Q: A tyrosine stands near the start of the helix that follows the target's ribbon strand. The target is the ribbon-helix-helix antitoxin component of a toxin-antitoxin system from Eubacteriales.

Its sequence is: MKQENSMGANSIKRLTVNLDDYVIKIAEEKAKVMFKGNVDNYIHWLISSNNKQQVKKVVKDMEKKLEEKKPAAIPNTSKTAMYNNVCDFCKQPIYQGEEICKAEGYENYIHRKCCKKD

The starting 63-residue minibinder is: SSIRSFTFEIEIDEDNGEDAIDLIIDAIEYLFEEAEGDDAEGSPRARRNRRQNIESAKELIRS

A model of the two together, with the target as the first chain:
């Protein structure tokens, strides 16, 4: 059965957003917090929200919760990764050249960025 | 100087389409605010990129 939209109230439009690399890099970091690094899902969620204040609060609260979950770094354990590996905190790759450290509760080195900030 | 394109299907309610577009513009502004920091206007390139995306969203009202 076709549903008739009286008054022609709803239409579907296509929007194309063209983002420069600098915006994409930040969006990828945000997407890691709640979208497993899926930039498309993050940007879609953000643009589809109908409340700007709520979107900012939700993103800020998620970043705060992630920071609270980060383990404390063990002092004097920071070093540069010599090999590719996987971070046990975020489950994302550690690439050669990234800063890594030991952290409370983790037997293997994890990203320095996955440890609490000073 | 890479550009990535993202395409969305947006449902627009004619009764409140302008409000829906304003929310989309706010979300685009939020993306650029986060990339530029709290108080940066950004470079001329960044301002042009932001403006182009906002105009694209405004075109949804016209079509």
């Amino acid at each position: 059965m076709k549903q008739e939209n009286s008054m022609g109230a709803n239409s579907i439009k296509r929007l194309t957003v063209n983002l420069d690399d600098y915006v994409i890099k930040i969006a990828e970091e945000k997407a890691k917090v709640m979208f497993k690094g899926n930039v498309d899902n993050y940007i879609h969620w953000l643009i589809s929200s109908n409340n700007k204040q709520q979107v900012k609060k939700v993103v800020k609260d998620m970043e705060k919760k992630l920071e609270e979950k980060k383990p404390a770094a063990i002092p004097n354990t920071s070093k540069t990764a010599m090999y590719n590996n996987v971070c046990d905190f975020c489950k994302q790759p550690i690439y050669q050249g990234e800063e890594i450290c030991k952290a409370e509760g983790y037997e293997n080195y994890i990203h320095r960025k996955c440890c609490k900030k000073d | 100087s890479s550009i990535r394109s993202f395409t969305f299907e947006i449902e627009i309610d004619e009764d409140n389409g302008e409000d829906a577009i304003d929310l989309i513009i706010d979300a685009i502004e939020y993306l650029f605010e986060e990339a530029e920091g709290d108080d940066a206007e950004g470079s001329p390139r960044a301002r042009r990129n932001r403006r182009q995306n906002i105009e694209s969203a405004k075109e949804l009202i016209r079509s």

How do they meet?

A: All structures and binding effects here are computed, not measured. The binder's strand pairs with the target's strand, and two binder helices lie alongside, reaching that tyrosine, Y22. Each mutant is built on the incumbent, the best binder so far, and replaces it only if predicted to be better.

Q: Is Y30V+D39R predicted to improve on the start?

A: Yes, and it becomes the incumbent. In the first helix, V30 keeps the tyrosine's contact with target L46 and adds V59, so a compact hydrophobic group may suit this patch. Loop residue R39 reaches target Y22, whereas the aspartate had no steady partner. Either could explain the gain.

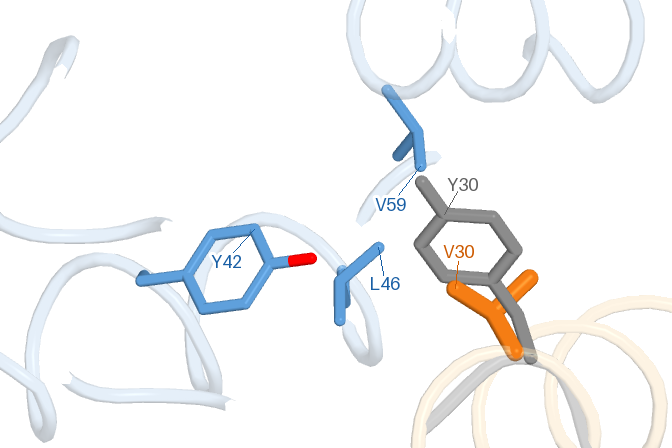
Y30V near target Y42, L46 and V59, with the old binder overlaid on the new pose, the old side chain gray, the new orange and target residues blue. Dashes in these pictures mark polar contacts in a single prediction; the text follows the consensus of the predictions, so the two can differ.

Q: Suppose S2N+I12A were present. Would predicted binding be poorer?

A: Yes, far poorer, with no reliable pose. S2 and I12 make backbone hydrogen bonds to target D21 and S11 at opposite ends of the paired strand. I12 also rests against target K13, support that alanine may be too small to give.

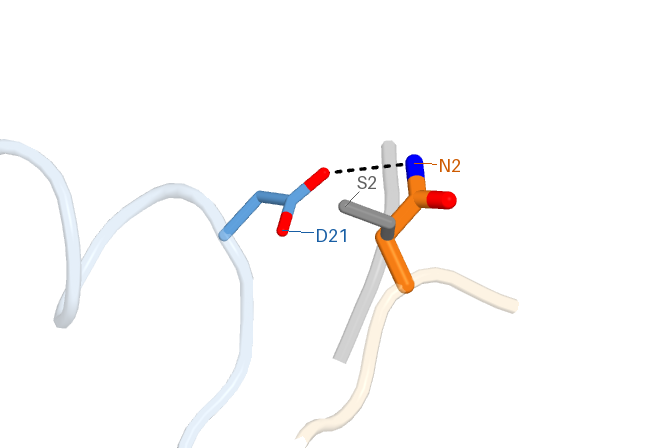
S2N beside target D21.

Q: Could E11K+L23M give a tighter modelled hold?

A: No, it stays similar. On the strand, K11 still touches target N10 but loses the glutamate's hydrogen bond. In the first helix, M23 keeps target N50 and lets go of K52. Neither lost contact seems essential.

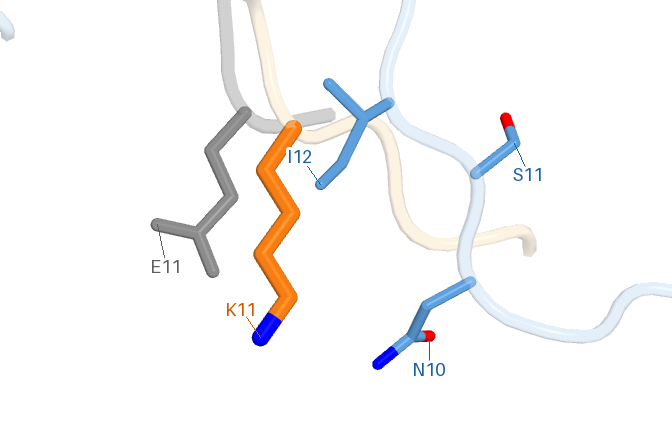
E11K with target N10, S11 and I12.

Q: Is F8L+R45A bad news for predicted binding?

A: Neither good nor bad. L8 keeps the backbone bond to target L15 and the packing on H44 and I47, though it loses V17 and I43. A45, in the second helix, gives up a salt bridge to target D20. New contacts between binder E14 and target S11 may compensate.

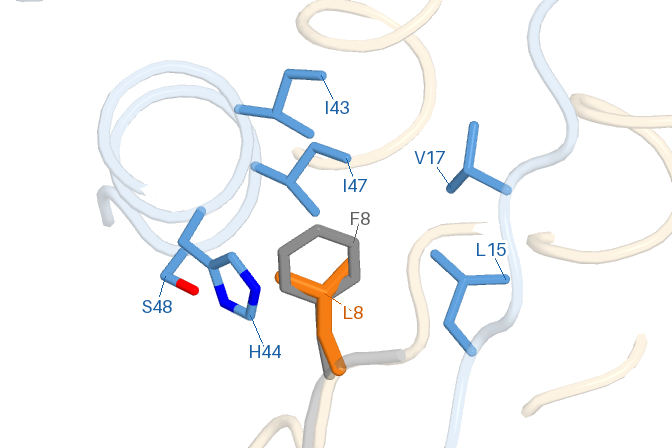
F8L among target L15, V17, I43, H44 and I47.

Q: Does L23N+R39L retain less predicted affinity than the incumbent?

A: Yes, far less, and the binder finds no dependable placement. L23 lies against target N50 and K52, and R39 against Y22. Asparagine may be too short to serve at 23, or leucine may suit the exposed loop poorly.

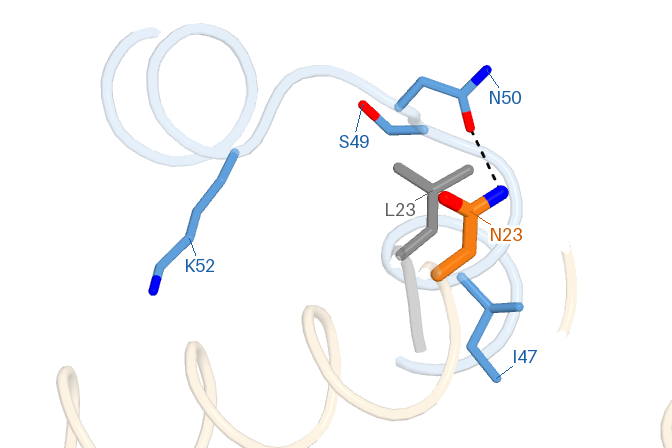
L23N near target I47, S49, N50 and K52.

Q: Is F6M+E11R a predicted improvement?

A: No, a step backward. The F6 ring sits among target L19, I24, D40 and I43, while methionine reaches only the last two. R11 shifts from target N10 to I12. Since lysine is tolerated at 11, the lost ring is the likelier cause.

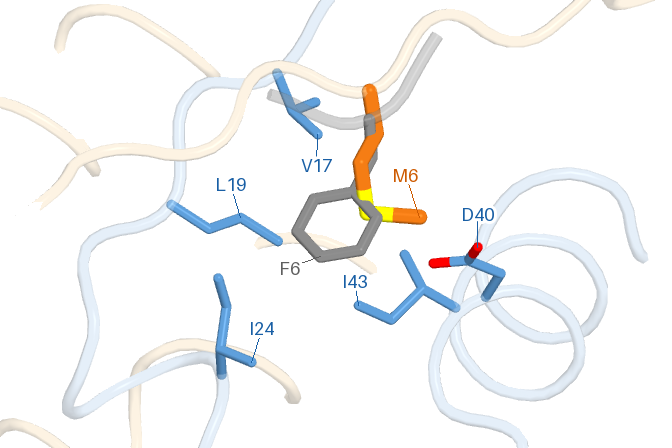
F6M among target V17, L19, I24, D40 and I43.

Q: With T7W+E9V, would modelled binding suffer?

A: Yes, severely, leaving no credible pose. Strand residue T7 touches target R14 and hydrogen-bonds to T16, while E9 only grazes target I12, K13 and R14. Two hydrophobic replacements may be a poor match for this largely polar face.

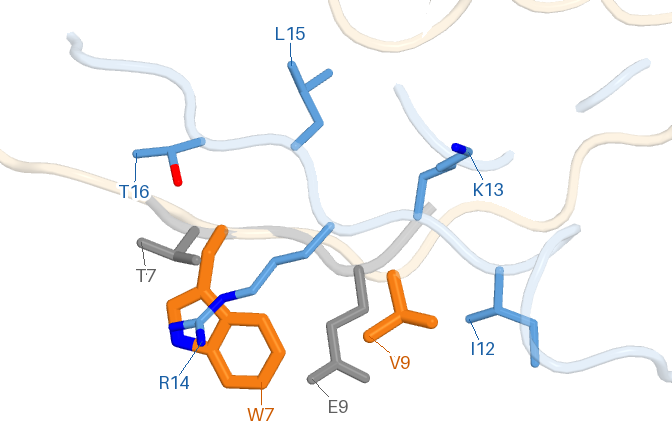
T7W+E9V opposite target I12, K13, R14, L15 and T16.

Q: Could E14I+D38W tighten the predicted hold?

A: No, it is about the same. In the loop after the strand, I14 loses the backbone bond to target A9 and only brushes A9 and N10. Helix position 38 trades target K113 for I26, a hydrophobic contact that might offset the loss.

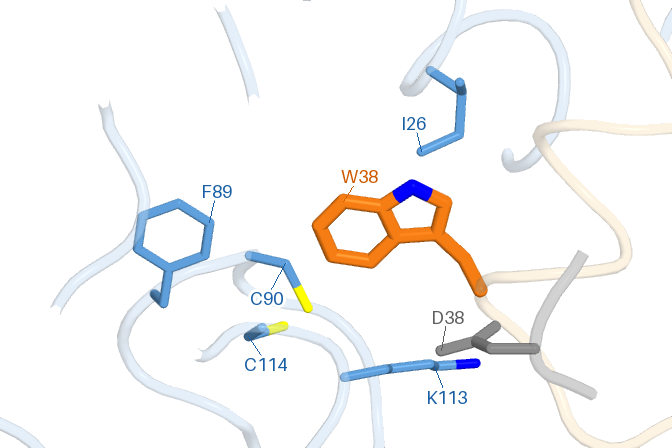
D38W with target I26, F89, C90, K113 and C114, the old binder overlaid on the new pose.

Q: Is I10D+E11H bad news in the predictions?

A: Yes, very bad, and no convincing complex forms. I10 bonds to the backbone of target K13 and leans on L15, while E11 contacts target N10. Aspartate favors strands poorly and would put a charge beside that leucine, so it is the main suspect.

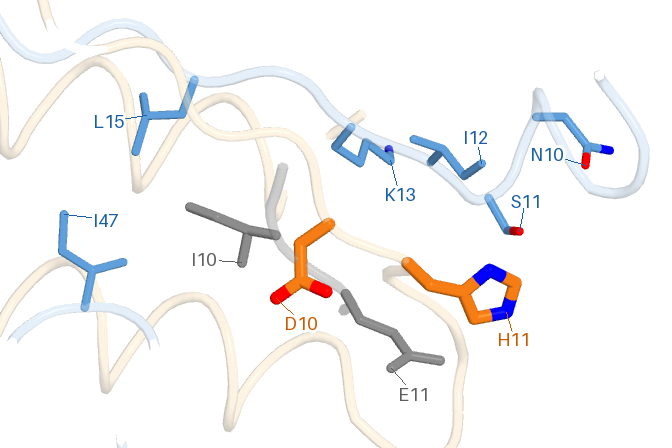
I10D+E11H near target N10, S11, I12, K13, L15 and I47.

Q: Does I12S+L31S retain less computed affinity?

A: Yes, much less, and the pose becomes uncertain. I12 covers target K13, and L31, in the first helix, meets target I43 and L46. Small polar serines probably strip hydrophobic packing from both places.

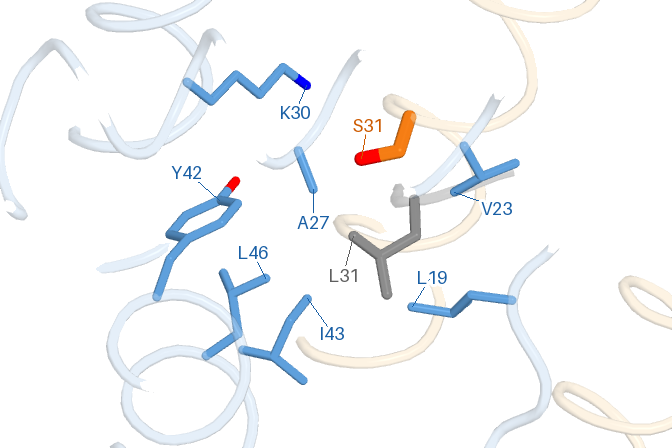
L31S facing target L19, V23, Y42, I43 and L46.

Q: Is L23R+D26N predicted to beat the incumbent?

A: Yes, and it takes over. R23 stays on target N50 but leaves K52. Nearby in the helix, N26 still touches K52 without the aspartate's salt bridge. These losses don't explain the gain, though binder F6, I10 and E14 pick up contacts with target V39, K13 and S11, respectively.

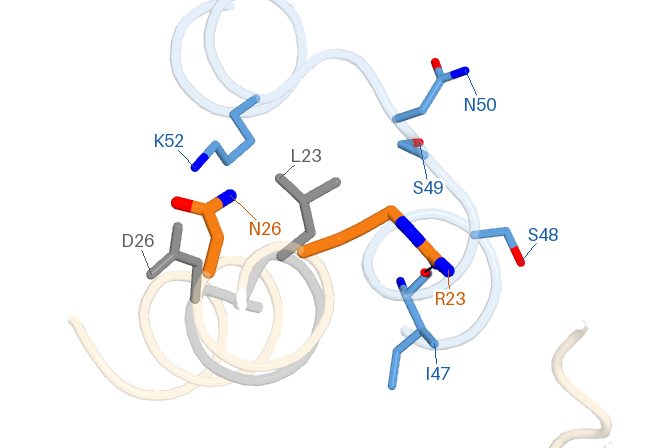
L23R+D26N beside target I47, S48, S49, N50 and K52.

Q: Suppose F6V+N26Q were present. Would the binder be poorer in the model?

A: Yes, poorer. V6 keeps its backbone bond to target V17, but packs only against I43, where the ring also reaches V17, L19, I24, V39 and D40. Q26 adds hydrogen bonds to the backbone of target S49 and K52. As with methionine, an underfilled pocket at 6 seems likely.

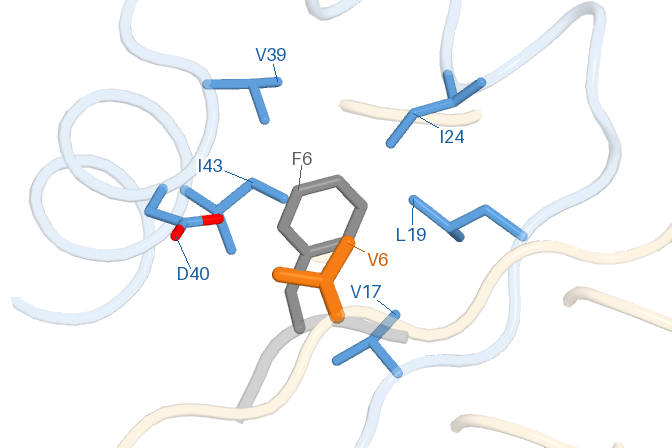
F6V among target V17, L19, I24, V39, D40 and I43.

Q: Could N26Q+L31F give a tighter predicted hold?

A: No, a far looser one. Q26 stays against target K52. F31 adds target V23, A27 and Y42 to leucine's L19, I43 and L46, but binder V30 loses L46. The ring may crowd the helix out of place, although N26Q, shared with the previous mutant, could contribute.

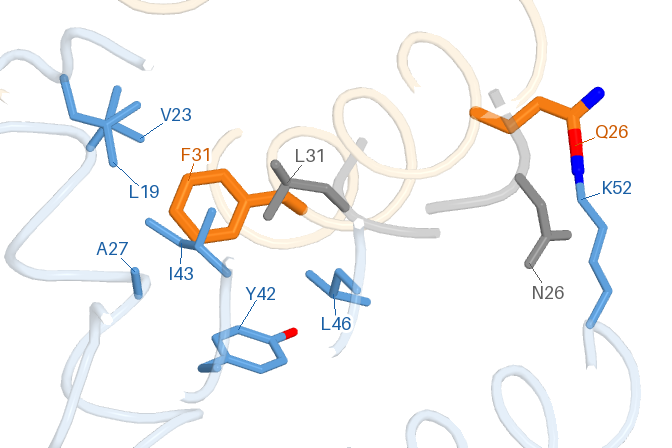
N26Q+L31F with target L19, V23, A27, Y42, I43, L46 and K52.

Q: Is E11P+G37E bad news for modelled binding?

A: No, it's good news, and this is the new incumbent. P11 leaves target N10 and barely brushes S11 and I12, while helix position 37 has no steady partner before or after. The contacts don't account for it. Proline might stiffen the strand's end, or glutamate might stabilize the helix better than glycine.

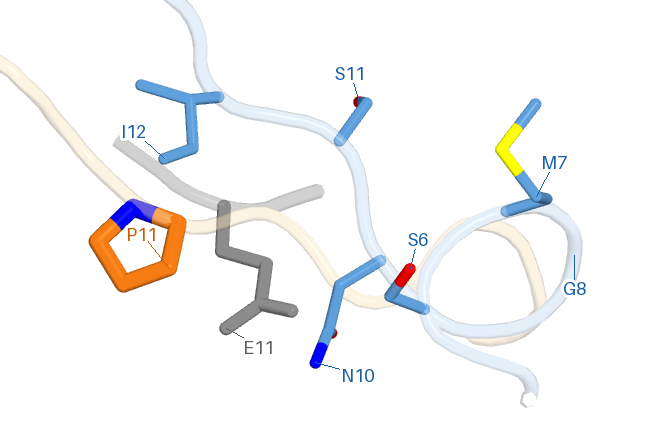
E11P near target G8, N10, S11 and I12.

Q: Does I12L+L31H retain less predicted affinity?

A: Yes, far less, with no trustworthy pose. Histidine brings a polar ring to the spot facing target I43 and L46. Leucine remains hydrophobic, but lacks the strand-favoring branching of I12, which rests on target K13. Either could be responsible.

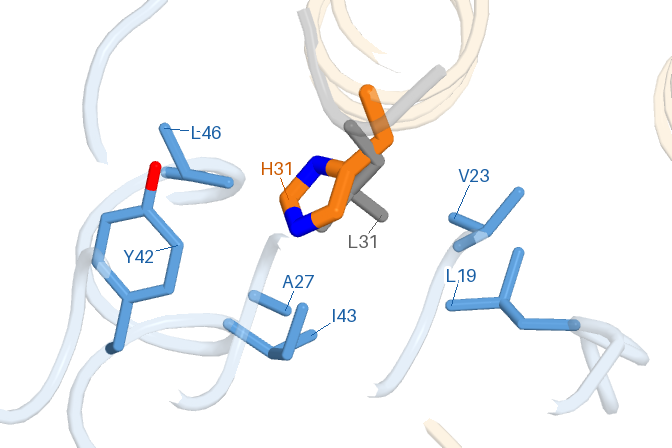
L31H facing target L19, V23, Y42, I43 and L46.

Q: Is E14H+I24M an improvement in the predictions?

A: No, a large step backward. H14 loses the hydrogen bonds to target A9 and S11 and only skims G8. Helix residue M24 keeps isoleucine's contact with target L15, yet binder I10 loses L15 and F6 loses V17. Because E14I is tolerated in an earlier pairing, disturbed packing around 24 may share the blame.

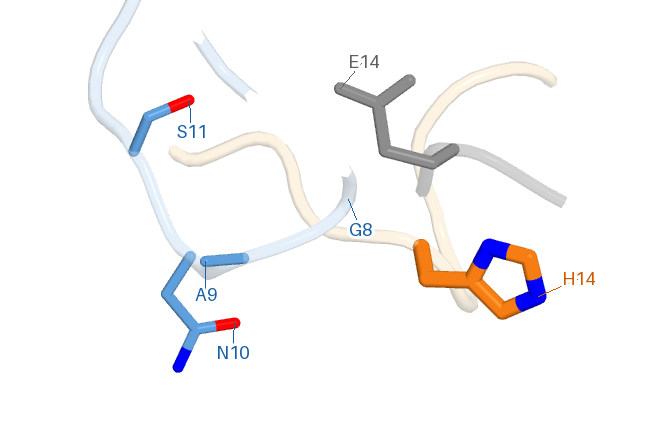
E14H near target G8, A9, N10 and S11.

Q: With V30Y+L60M, would predicted binding be poorer?

A: Yes, far poorer. The restored tyrosine keeps target L46 but exchanges V59 for K52 and V55. In the second helix, M60 loses leucine's contacts with target K13 and L15. Binder F6 and F8 also lose target V17 and H44, respectively, suggesting that the disturbance spreads to the strand.

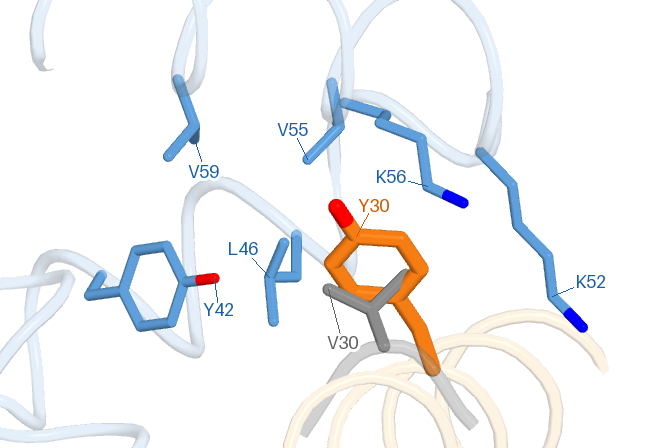
V30Y among target Y42, L46, K52, V55, K56 and V59.

Q: Which design comes out best?

A: The one carrying L23R+D26N+Y30V+D39R+E11P+G37E, which is predicted to bind far better than the start, with a confidently modelled interface.

Its sequence is: SSIRSFTFEIPIDEDNGEDAIDRIINAIEVLFEEAEEDRAEGSPRARRNRRQNIESAKELIRS

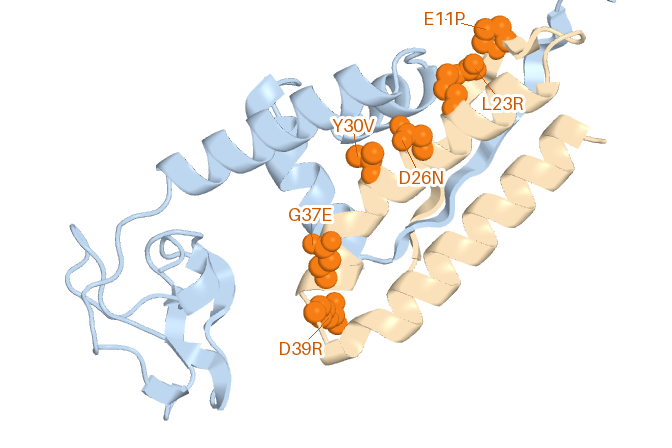
The final complex, with the target pale blue, the binder pale orange and side chains that differ from the start as orange spheres.

Q: What does this target want from a binder?

A: The predictions favor a strand paired along the target from A9 to D21. They favor an aromatic ring at binder position 6, filling the pocket around target L19, I24 and I43, isoleucines at 10 and 12 against target L15 and K13, and a small polar residue at 7 opposite target T16. Position 8 appears to accept leucine, and 11 tolerates lysine or proline.

On the helices, they favor compact aliphatic side chains: V30 and L31 on target L46, I24 and L60 on target L15. Polar R23 and N26 suit the rim at target N50 and K52.

They disfavor shrinking 6 or 12, charging 10, and placing rings or polar groups at 31. Extra contacts or a salt bridge do not guarantee better predicted binding. Every substitution comes paired with another, so these preferences remain inferences.